User: The target is a thioredoxin family protein from Paenibacillus: MRLLKFYQENCAPCKSVDTFLKNNDVEFQDIHAFDQAHLSAAYAIGSVPTLILLNDDGNEVGRSIGFKPEEIKALVSQFLI

The starting antibody Fv is: VH: QVQLVQSGAEVKKPGASVKVSCKASGYTSKQNRIHWVRQAPGQGLEWIGKINTRTDETHFNQKFEDRATLTVDRSTSTVYMELSSLRSEDTAVYYCAKRELFGLAYWGQGTTVTVSS VL: DIQMTQSPSSLSASVGDRVTITCRTSGNIYNDLAWYQQKPGKAPKLLIYNADELEDAVPSRFSGSGSGTDYTLTISSLQPEDFATYYCQHSWSSEWTFGGGTKVEIK

Structure prediction before any mutation:
């Protein structure tokens, strides 16, 4: 599985998600939502931050929008095992 | 599954350095961090810091930042914690631990470091 | 940085008693709290993570509760093997902190 984090500059909740994931030892790939607009379109990203959990086939199996610690923990739990 | 095996006990003089090893074996998760925690005699647990074994990135408790060094030898799956400028207050059992989900699920057996003059 | 206060520092109880241990933080840690048991001469053992989730193979008499800045470990019916020191720990910030510990002595 892979975890994608869609973000942009000057985004306080994006920084909160970034810090939260790093403090919890969670690996992720940063995707700039504007610079990589084709990925934002492919995953229907309407706001940042958005976390997308992908299976090994590259298919989305879950997402979390905004800074929601309990939702983020639930999303990443299967990724961390 | 995961096992953490630490090096043996050390006796050091004040001002010396000590290097403790922690060899990881078994299945590894997506979390690539090894944490270090110490416990002085009759005292509580004190977090020292962590290293990302994939990237070498480290973070430390501010108390140890100037004296502690964490390194990894990926060829042997071994992490090293070095503590310099030892004092008697550094006498403790030193543990390595590995995170699984949101807790330190796997612990080494501990390494006793004694600093005496 | 986040300060942790664990209480009591020690307690004595009888087999079968309900035991509660508390951990308070200086700021909201959003349930990023774990509980550990440590017996003399042994490494700590993880009991609870995410404030209320029981680690695999931990007896169901152990439970965690709380939110925000106030967290509790409960042993519903103390057993002789529960004689140990218990620690809370947060992982909310980049610098992790353990509580001071609670020594549980069996009468």
């Amino acid at each position: 599985m892979r975890l994608l984090k869609f973000y942009q500059e000057n985004c306080a909740p994006c920084k909160s998600v970034d810090t939260f994931l790093k403090n919890n030892d969670v690996e992720f790939q940063d995707i700039h939502a504007f610079d990589q607009a084709h990925l934002s379109a492919a995953y229907a990203i309407g706001s940042v931050p958005t976390l997308i959990l992908l299976n090994d086939d590259g298919n989305e199996v879950g997402r979390s929008i905004g800074f929601k610690p309990e939702e983020i923990k639930a999303l990443v739990s299967q990724f961390l095992i | 599954q995961v096992q953490l095996v630490q090096s043996g006990a050390e006796v050091k003089k004040p001002g010396a350095s000590v290097k403790v090893s922690c060899k990881a074996s078994g299945y590894t998760s997506k979390q690539n961090r090894i944490h270090w925690v110490r416990q002085a005699p009759g005292q509580g647990l004190e977090w020292i810091g962590k290293i990302n074994t994939r990237t070498d990135e480290t973070h430390f408790n501010q108390k140890f930042e100037d004296r502690a060094t964490l390194t990894v030898d990926r060829s042997t799956s071994t992490v090293y914690m070095e503590l310099s400028s030892l004092r008697s207050e550094d006498t403790a059992v030193y543990y390595c631990a590995k995170r699984e989900l949101f807790g330190l699920a796997y612990w080494g057996q501990g390494t006793t470091v004694t600093v005496s003059s | 940085d986040i300060q942790m206060t664990q209480s009591p520092s020690s307690l004595s109880a009888s087999v079968g008693d309900r035991v509660t241990i508390t951990c308070r933080t200086s700021g909201n840690i959003y349930n990023d709290l774990a509980w550990y048991q440590q017996k003399p001469g042994k490494a700590p053992k993880l009991l609870i993570y995410n404030a209320d989730e029981l680690e695999d193979a931990v007896p169901s008499r152990f439970s965690g509760s709380g939110s925000g800045t106030d967290y509790t470990l409960t042993i519903s019916s103390l057993q002789p093997e529960d004689f140990a020191t218990y620690y809370c720990q947060h992982s909310w910030s980049s610098e992790w902190t353990f509580g001071g510990g609670t020594k549980v002595e069996i009468k």

Where does it sit?

Advisor: Against target helices bearing Phe20, Asn23, Asn24, Glu70, Lys73, Phe79 and Leu80, and loops bearing Asp25, Glu27 and Phe67. Antibody residues are marked VH or VL, numbered sequentially along each chain; unmarked residues are the target's. All structures and outcomes here are computed, with no experiment behind them.

User: What does VH K30Y + VL N31Y do?

Advisor: Predicted affinity decreases. Originally, VH Lys30 in CDR-H1 rests against Phe79, and VL Asn31 in CDR-L1 hydrogen-bonds to Glu70 and Lys73. The mutant has no reliable pose, so neither tyrosine can be singled out.

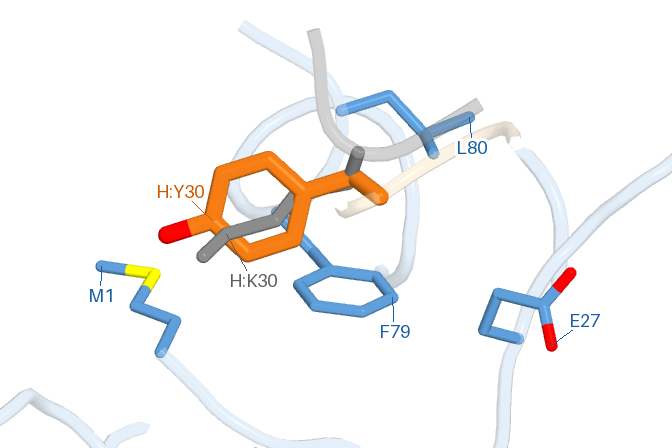
VH K30Y near Glu27, Phe79 and Leu80, with the old side chain gray, the new one orange and target residues blue. Only one of the repeated predictions is pictured each time, with dashes for its possible hydrogen bonds; the text counts only contacts that most of the models share.

User: And VL N31D?

Advisor: It is predicted to be tolerated, leaving the starting design as the current lead. The backbone bond to Lys73 survives, while the Glu70 bond gives way to two neighbouring negative charges, apparently at little cost.

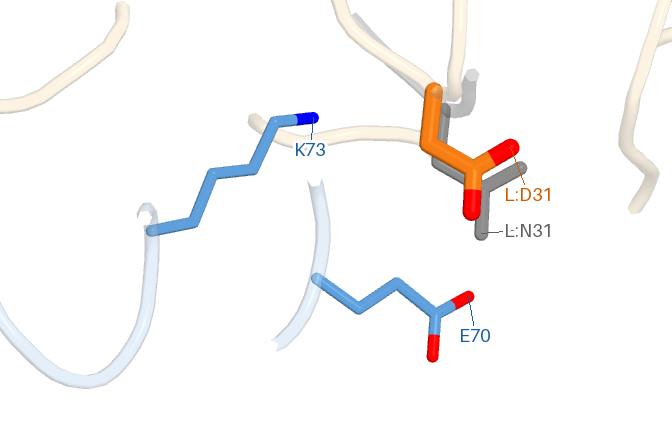
VL N31D with Glu70 and Lys73.

User: How about VH N52V + VL S93L?

Advisor: This mutant is a poorer predicted binder. VH Asn52 in CDR-H2 normally hydrogen-bonds to Glu27, and VL Ser93 in CDR-L3 grazes Asn23. Both become hydrophobic, but without a dependable pose the cause stays open.

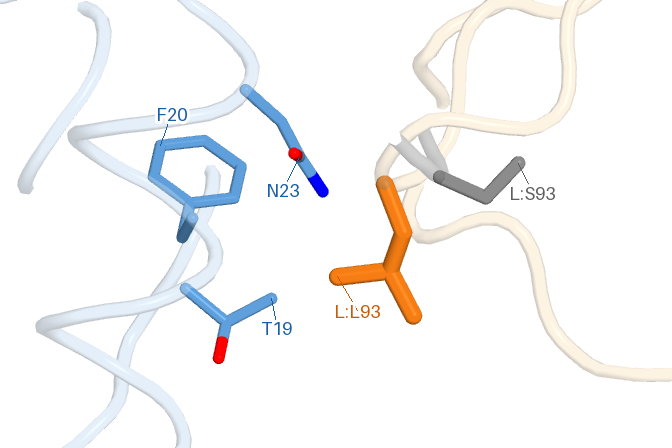
VL S93L with Thr19, Phe20 and Asn23.

User: VL N50Y + VL S94E?

Advisor: The modelled interface improves greatly, making this the current lead. In CDR-L2, VL Tyr50 gives up asparagine's hydrogen bond to Lys73 but lies against both Lys73 and Phe20. VL Glu94 loses serine's backbone bond to Asn23. Elsewhere, VH Lys30 gains bonds to the Glu27 and Phe79 backbones, though some other contacts lapse. Aromatic packing plausibly helps, but neither mutation is tested alone.

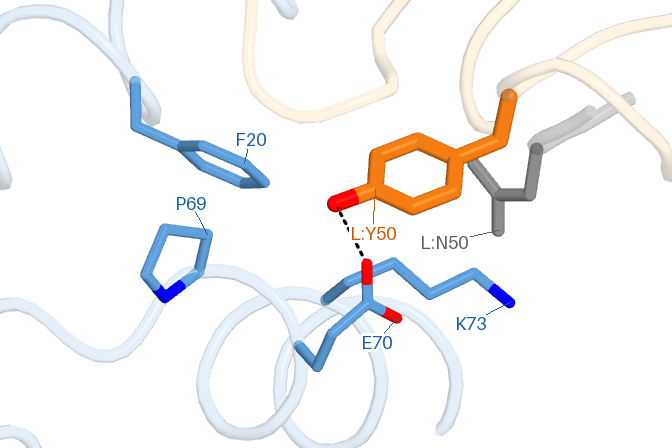
VL N50Y with Phe20, Glu70 and Lys73.

User: What about VH N52V by itself?

Advisor: Predicted affinity decreases sharply, and no trustworthy pose emerges. Valine's side chain cannot replace the amide's hydrogen bond to Glu27, which suggests that bond matters.

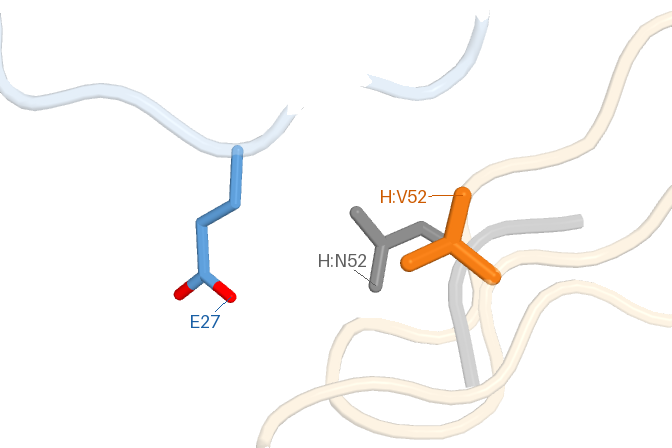
VH N52V with Glu27.

User: And VH N52K?

Advisor: It is predicted to be severely damaging, again with no settled pose. Lysine could in principle pair with Glu27, so the position probably needs asparagine's short reach as well as its polarity.

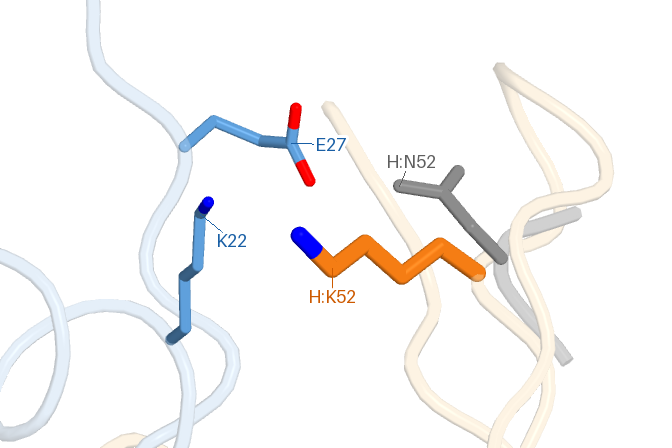
VH N52K laid onto the earlier design's pose, with Lys22 and Glu27.

User: What happens with VH S29F + VL D32N?

Advisor: The modelled interface deteriorates badly. VH position 29 makes no lasting contact either way, and VL Asn32 in CDR-L1 keeps aspartate's bond to Asn24. VH Lys30 loses its Glu27 backbone bond, and a bond to Asn23 passes from VL Ser91 to VL Trp92. The mutated residues' own contacts don't explain the drop.

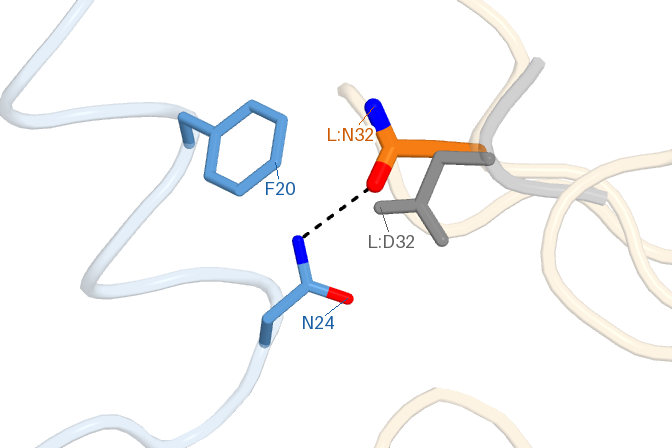
VL D32N with Phe20 and Asn24.

User: And VH S29F + VL W96L?

Advisor: Predicted affinity increases, and this becomes the current lead. VH Phe29 now brushes Glu27, while VL Leu96 in CDR-L3 gives up tryptophan's faint contact with Asn23 and Asp25. Removing bulk may help neighbouring residues settle, though these contacts reveal little.

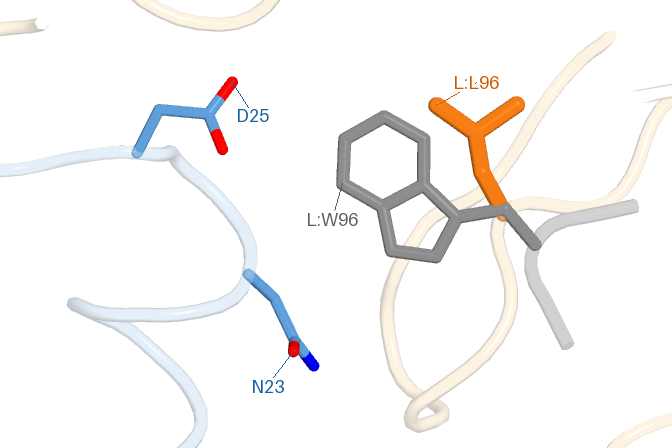
VL W96L with Asn23 and Asp25.

User: How does VH K30L + VL D32G fare?

Advisor: It is a far poorer predicted binder. VH Leu30 loses lysine's bonds to Glu27 and Phe79 and its packing against Phe79 and Leu80. VL Gly32 has no side chain to reach Asn24. Either loss could be responsible.

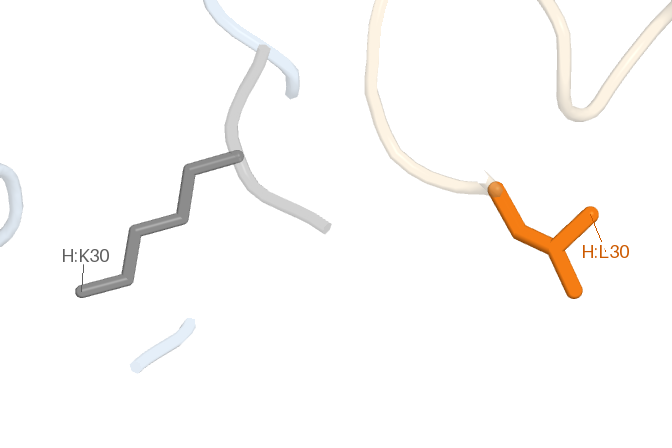
VH K30L, with the old binder laid onto the new pose and no target residue close enough to draw.

User: VH K30H + VL S91L?

Advisor: Predicted affinity decreases steeply. The pair replaces the lysine linking Glu27 to Phe79 and a small CDR-L3 serine that hydrogen-bonds with Asn23. The pose is too uncertain to show what either new residue does.

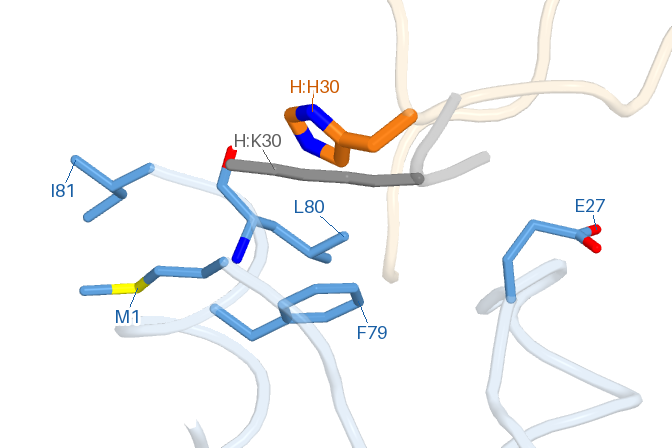
VH K30H laid onto the earlier design's pose, with Glu27, Phe79 and Leu80.

User: What about VH N32T + VL Y30W?

Advisor: The pair is predicted to be highly damaging. In CDR-H1, VH Thr32 loses asparagine's packing against Glu27, while VL Trp30 covers Phe67 and Pro69 as tyrosine does. The lost contact is a suspect, but the larger ring may also fit less well.

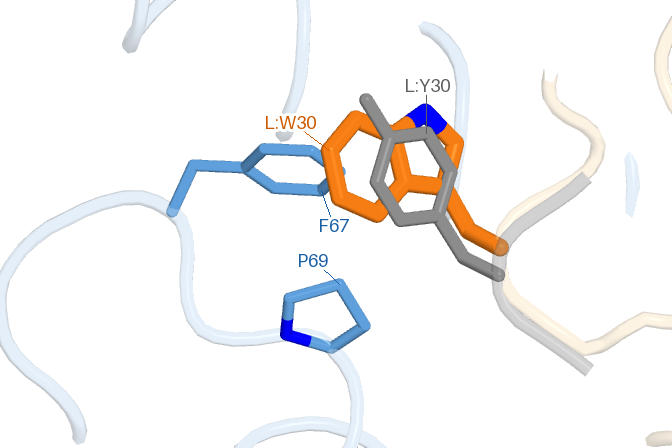
VL Y30W with Phe67 and Pro69.

User: And VH K30V + VH K50Y?

Advisor: The modelled interface deteriorates substantially. VH Val30 keeps the packing and the Glu27 backbone bond, but cannot hydrogen-bond to the Phe79 backbone. In CDR-H2, VH Tyr50 loses lysine's salt bridge to Asp25 and bond to the Lys22 backbone. VH Arg33 picks up Lys22 but drops its Glu27 salt bridge.

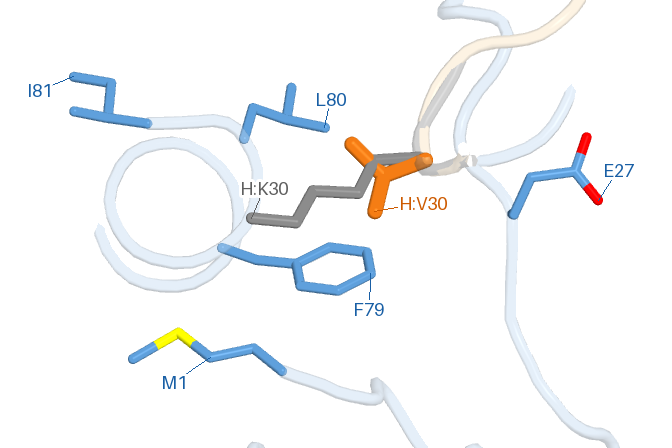
VH K30V with Glu27, Phe79 and Leu80.

User: VH K30M + VH K50H?

Advisor: Predicted affinity decreases. VH Met30 keeps the Glu27 backbone bond and touches Met1, Arg2 and Phe79, while VH His50 holds no stable contact. Methionine resembles lysine's flexible stalk but lacks its amine, so the Phe79 hydrogen bond goes again. The two mutations' effects cannot be separated.

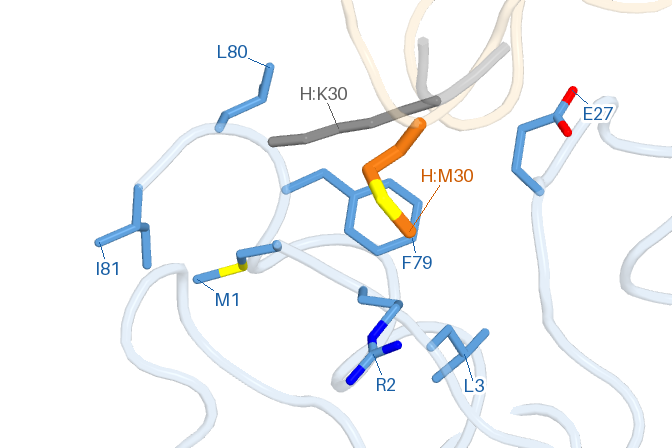
VH K30M with Met1, Arg2, Glu27 and Phe79.

User: What does VL D32N do alone?

Advisor: It is predicted to be advantageous, giving a new current lead. The neutral amide keeps the Asn24 bond, so that contact needs no charge. VL Tyr50 gains packing against Glu70, and VL Trp92 bonds to Asn23 as VL Ser91 loses one bond there. This mutant differs from the much poorer VH S29F + VL D32N mutant only by VL W96L, so the leucine appears to matter for this combination.

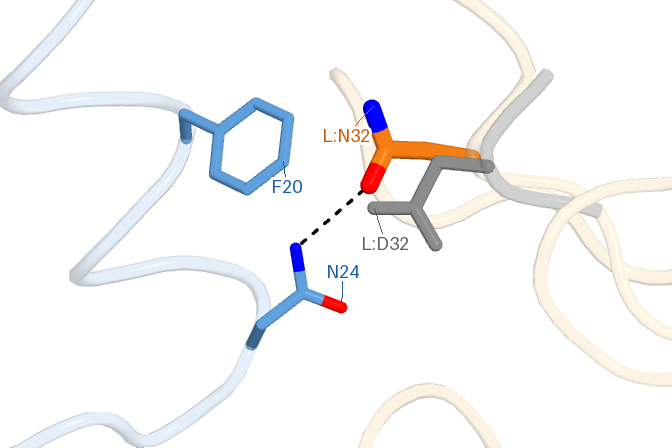
VL D32N with Phe20 and Asn24.

User: And VL S91H?

Advisor: Predicted affinity is essentially unchanged, so the current lead stays. Histidine keeps the backbone bond to Asn23 and adds one to Asn24. However, VH Arg33 loses its Asp25 salt bridge and VH Arg99 its bond to the Asn23 backbone, perhaps cancelling the gain.

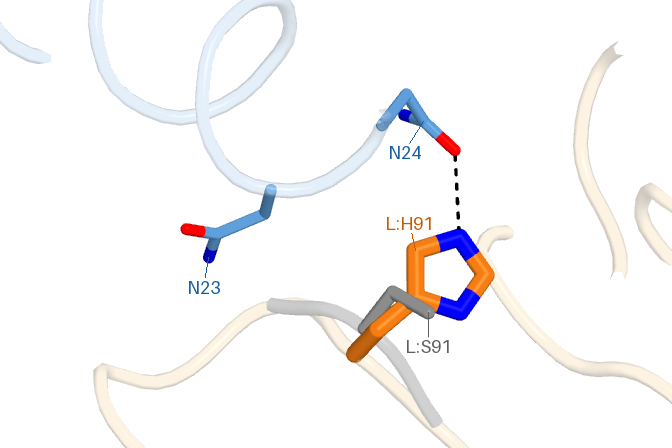
VL S91H with Asn23 and Asn24.

User: How about VH K50R + VH R54K?

Advisor: The swap is predicted to be tolerated, without displacing the current lead. VH Arg50 only skims Asn23 and Asp25, and VH Lys54 loses arginine's Glu27 salt bridge. VH Arg33 again trades Glu27 for Lys22. These salt bridges therefore seem dispensable here, possibly because CDR-H2 stays positively charged, and their loss alone is unlikely to explain the earlier VH Lys50 mutants.

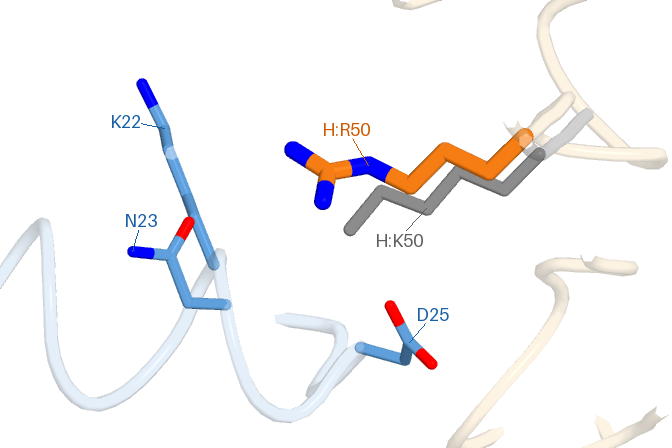
VH K50R with Lys22, Asn23 and Asp25.

User: Which design comes out best?

Advisor: The one carrying VH S29F with VL D32N + N50Y + S94E + W96L. It is a far better predicted binder than the start, with a confidently modelled interface.

Its sequence is: VH: QVQLVQSGAEVKKPGASVKVSCKASGYTFKQNRIHWVRQAPGQGLEWIGKINTRTDETHFNQKFEDRATLTVDRSTSTVYMELSSLRSEDTAVYYCAKRELFGLAYWGQGTTVTVSS VL: DIQMTQSPSSLSASVGDRVTITCRTSGNIYNNLAWYQQKPGKAPKLLIYYADELEDAVPSRFSGSGSGTDYTLTISSLQPEDFATYYCQHSWSEELTFGGGTKVEIK

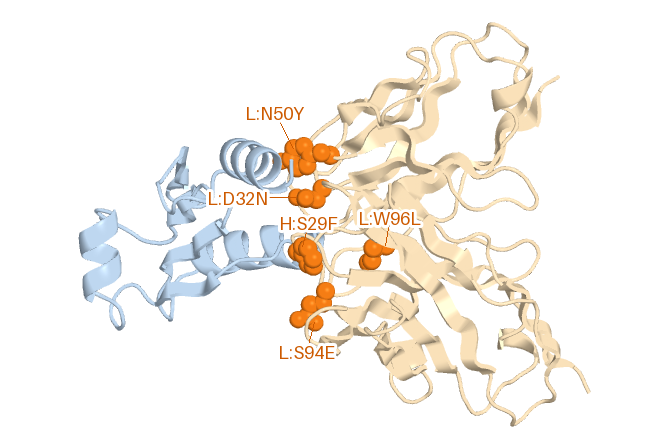
The whole final complex, target pale blue and binder pale orange, with side chains that differ from the start as orange spheres.

User: What does this target want from a binder?

Advisor: The predictions favor positive and polar groups facing Asp25 and Glu27: VH Arg33, His35 and Arg99, basic residues at VH 50 and 54, and especially the short amide of VH Asn52. They also favor VH Lys30 spanning Glu27, Phe79 and Leu80, although every unfavorable replacement there comes with a second mutation.

Across Phe20, Phe67, Pro69 and Lys73, they favor aromatic cover from VH Phe102 and VL Tyr30, Tyr50 and Trp92. Asn23 and Asn24 suit neutral hydrogen-bonding partners, namely the CDR-L3 backbone and VL Asn32, the latter with leucine at VL 96.

They argue against valine or lysine at VH 52 and, less specifically, against mutants that strip charge from VH 30 and 50, remove the VL 32 side chain, or combine VH Thr32 with VL Trp30. Since one mutation can fare differently in different backgrounds, each needs judging on the current lead.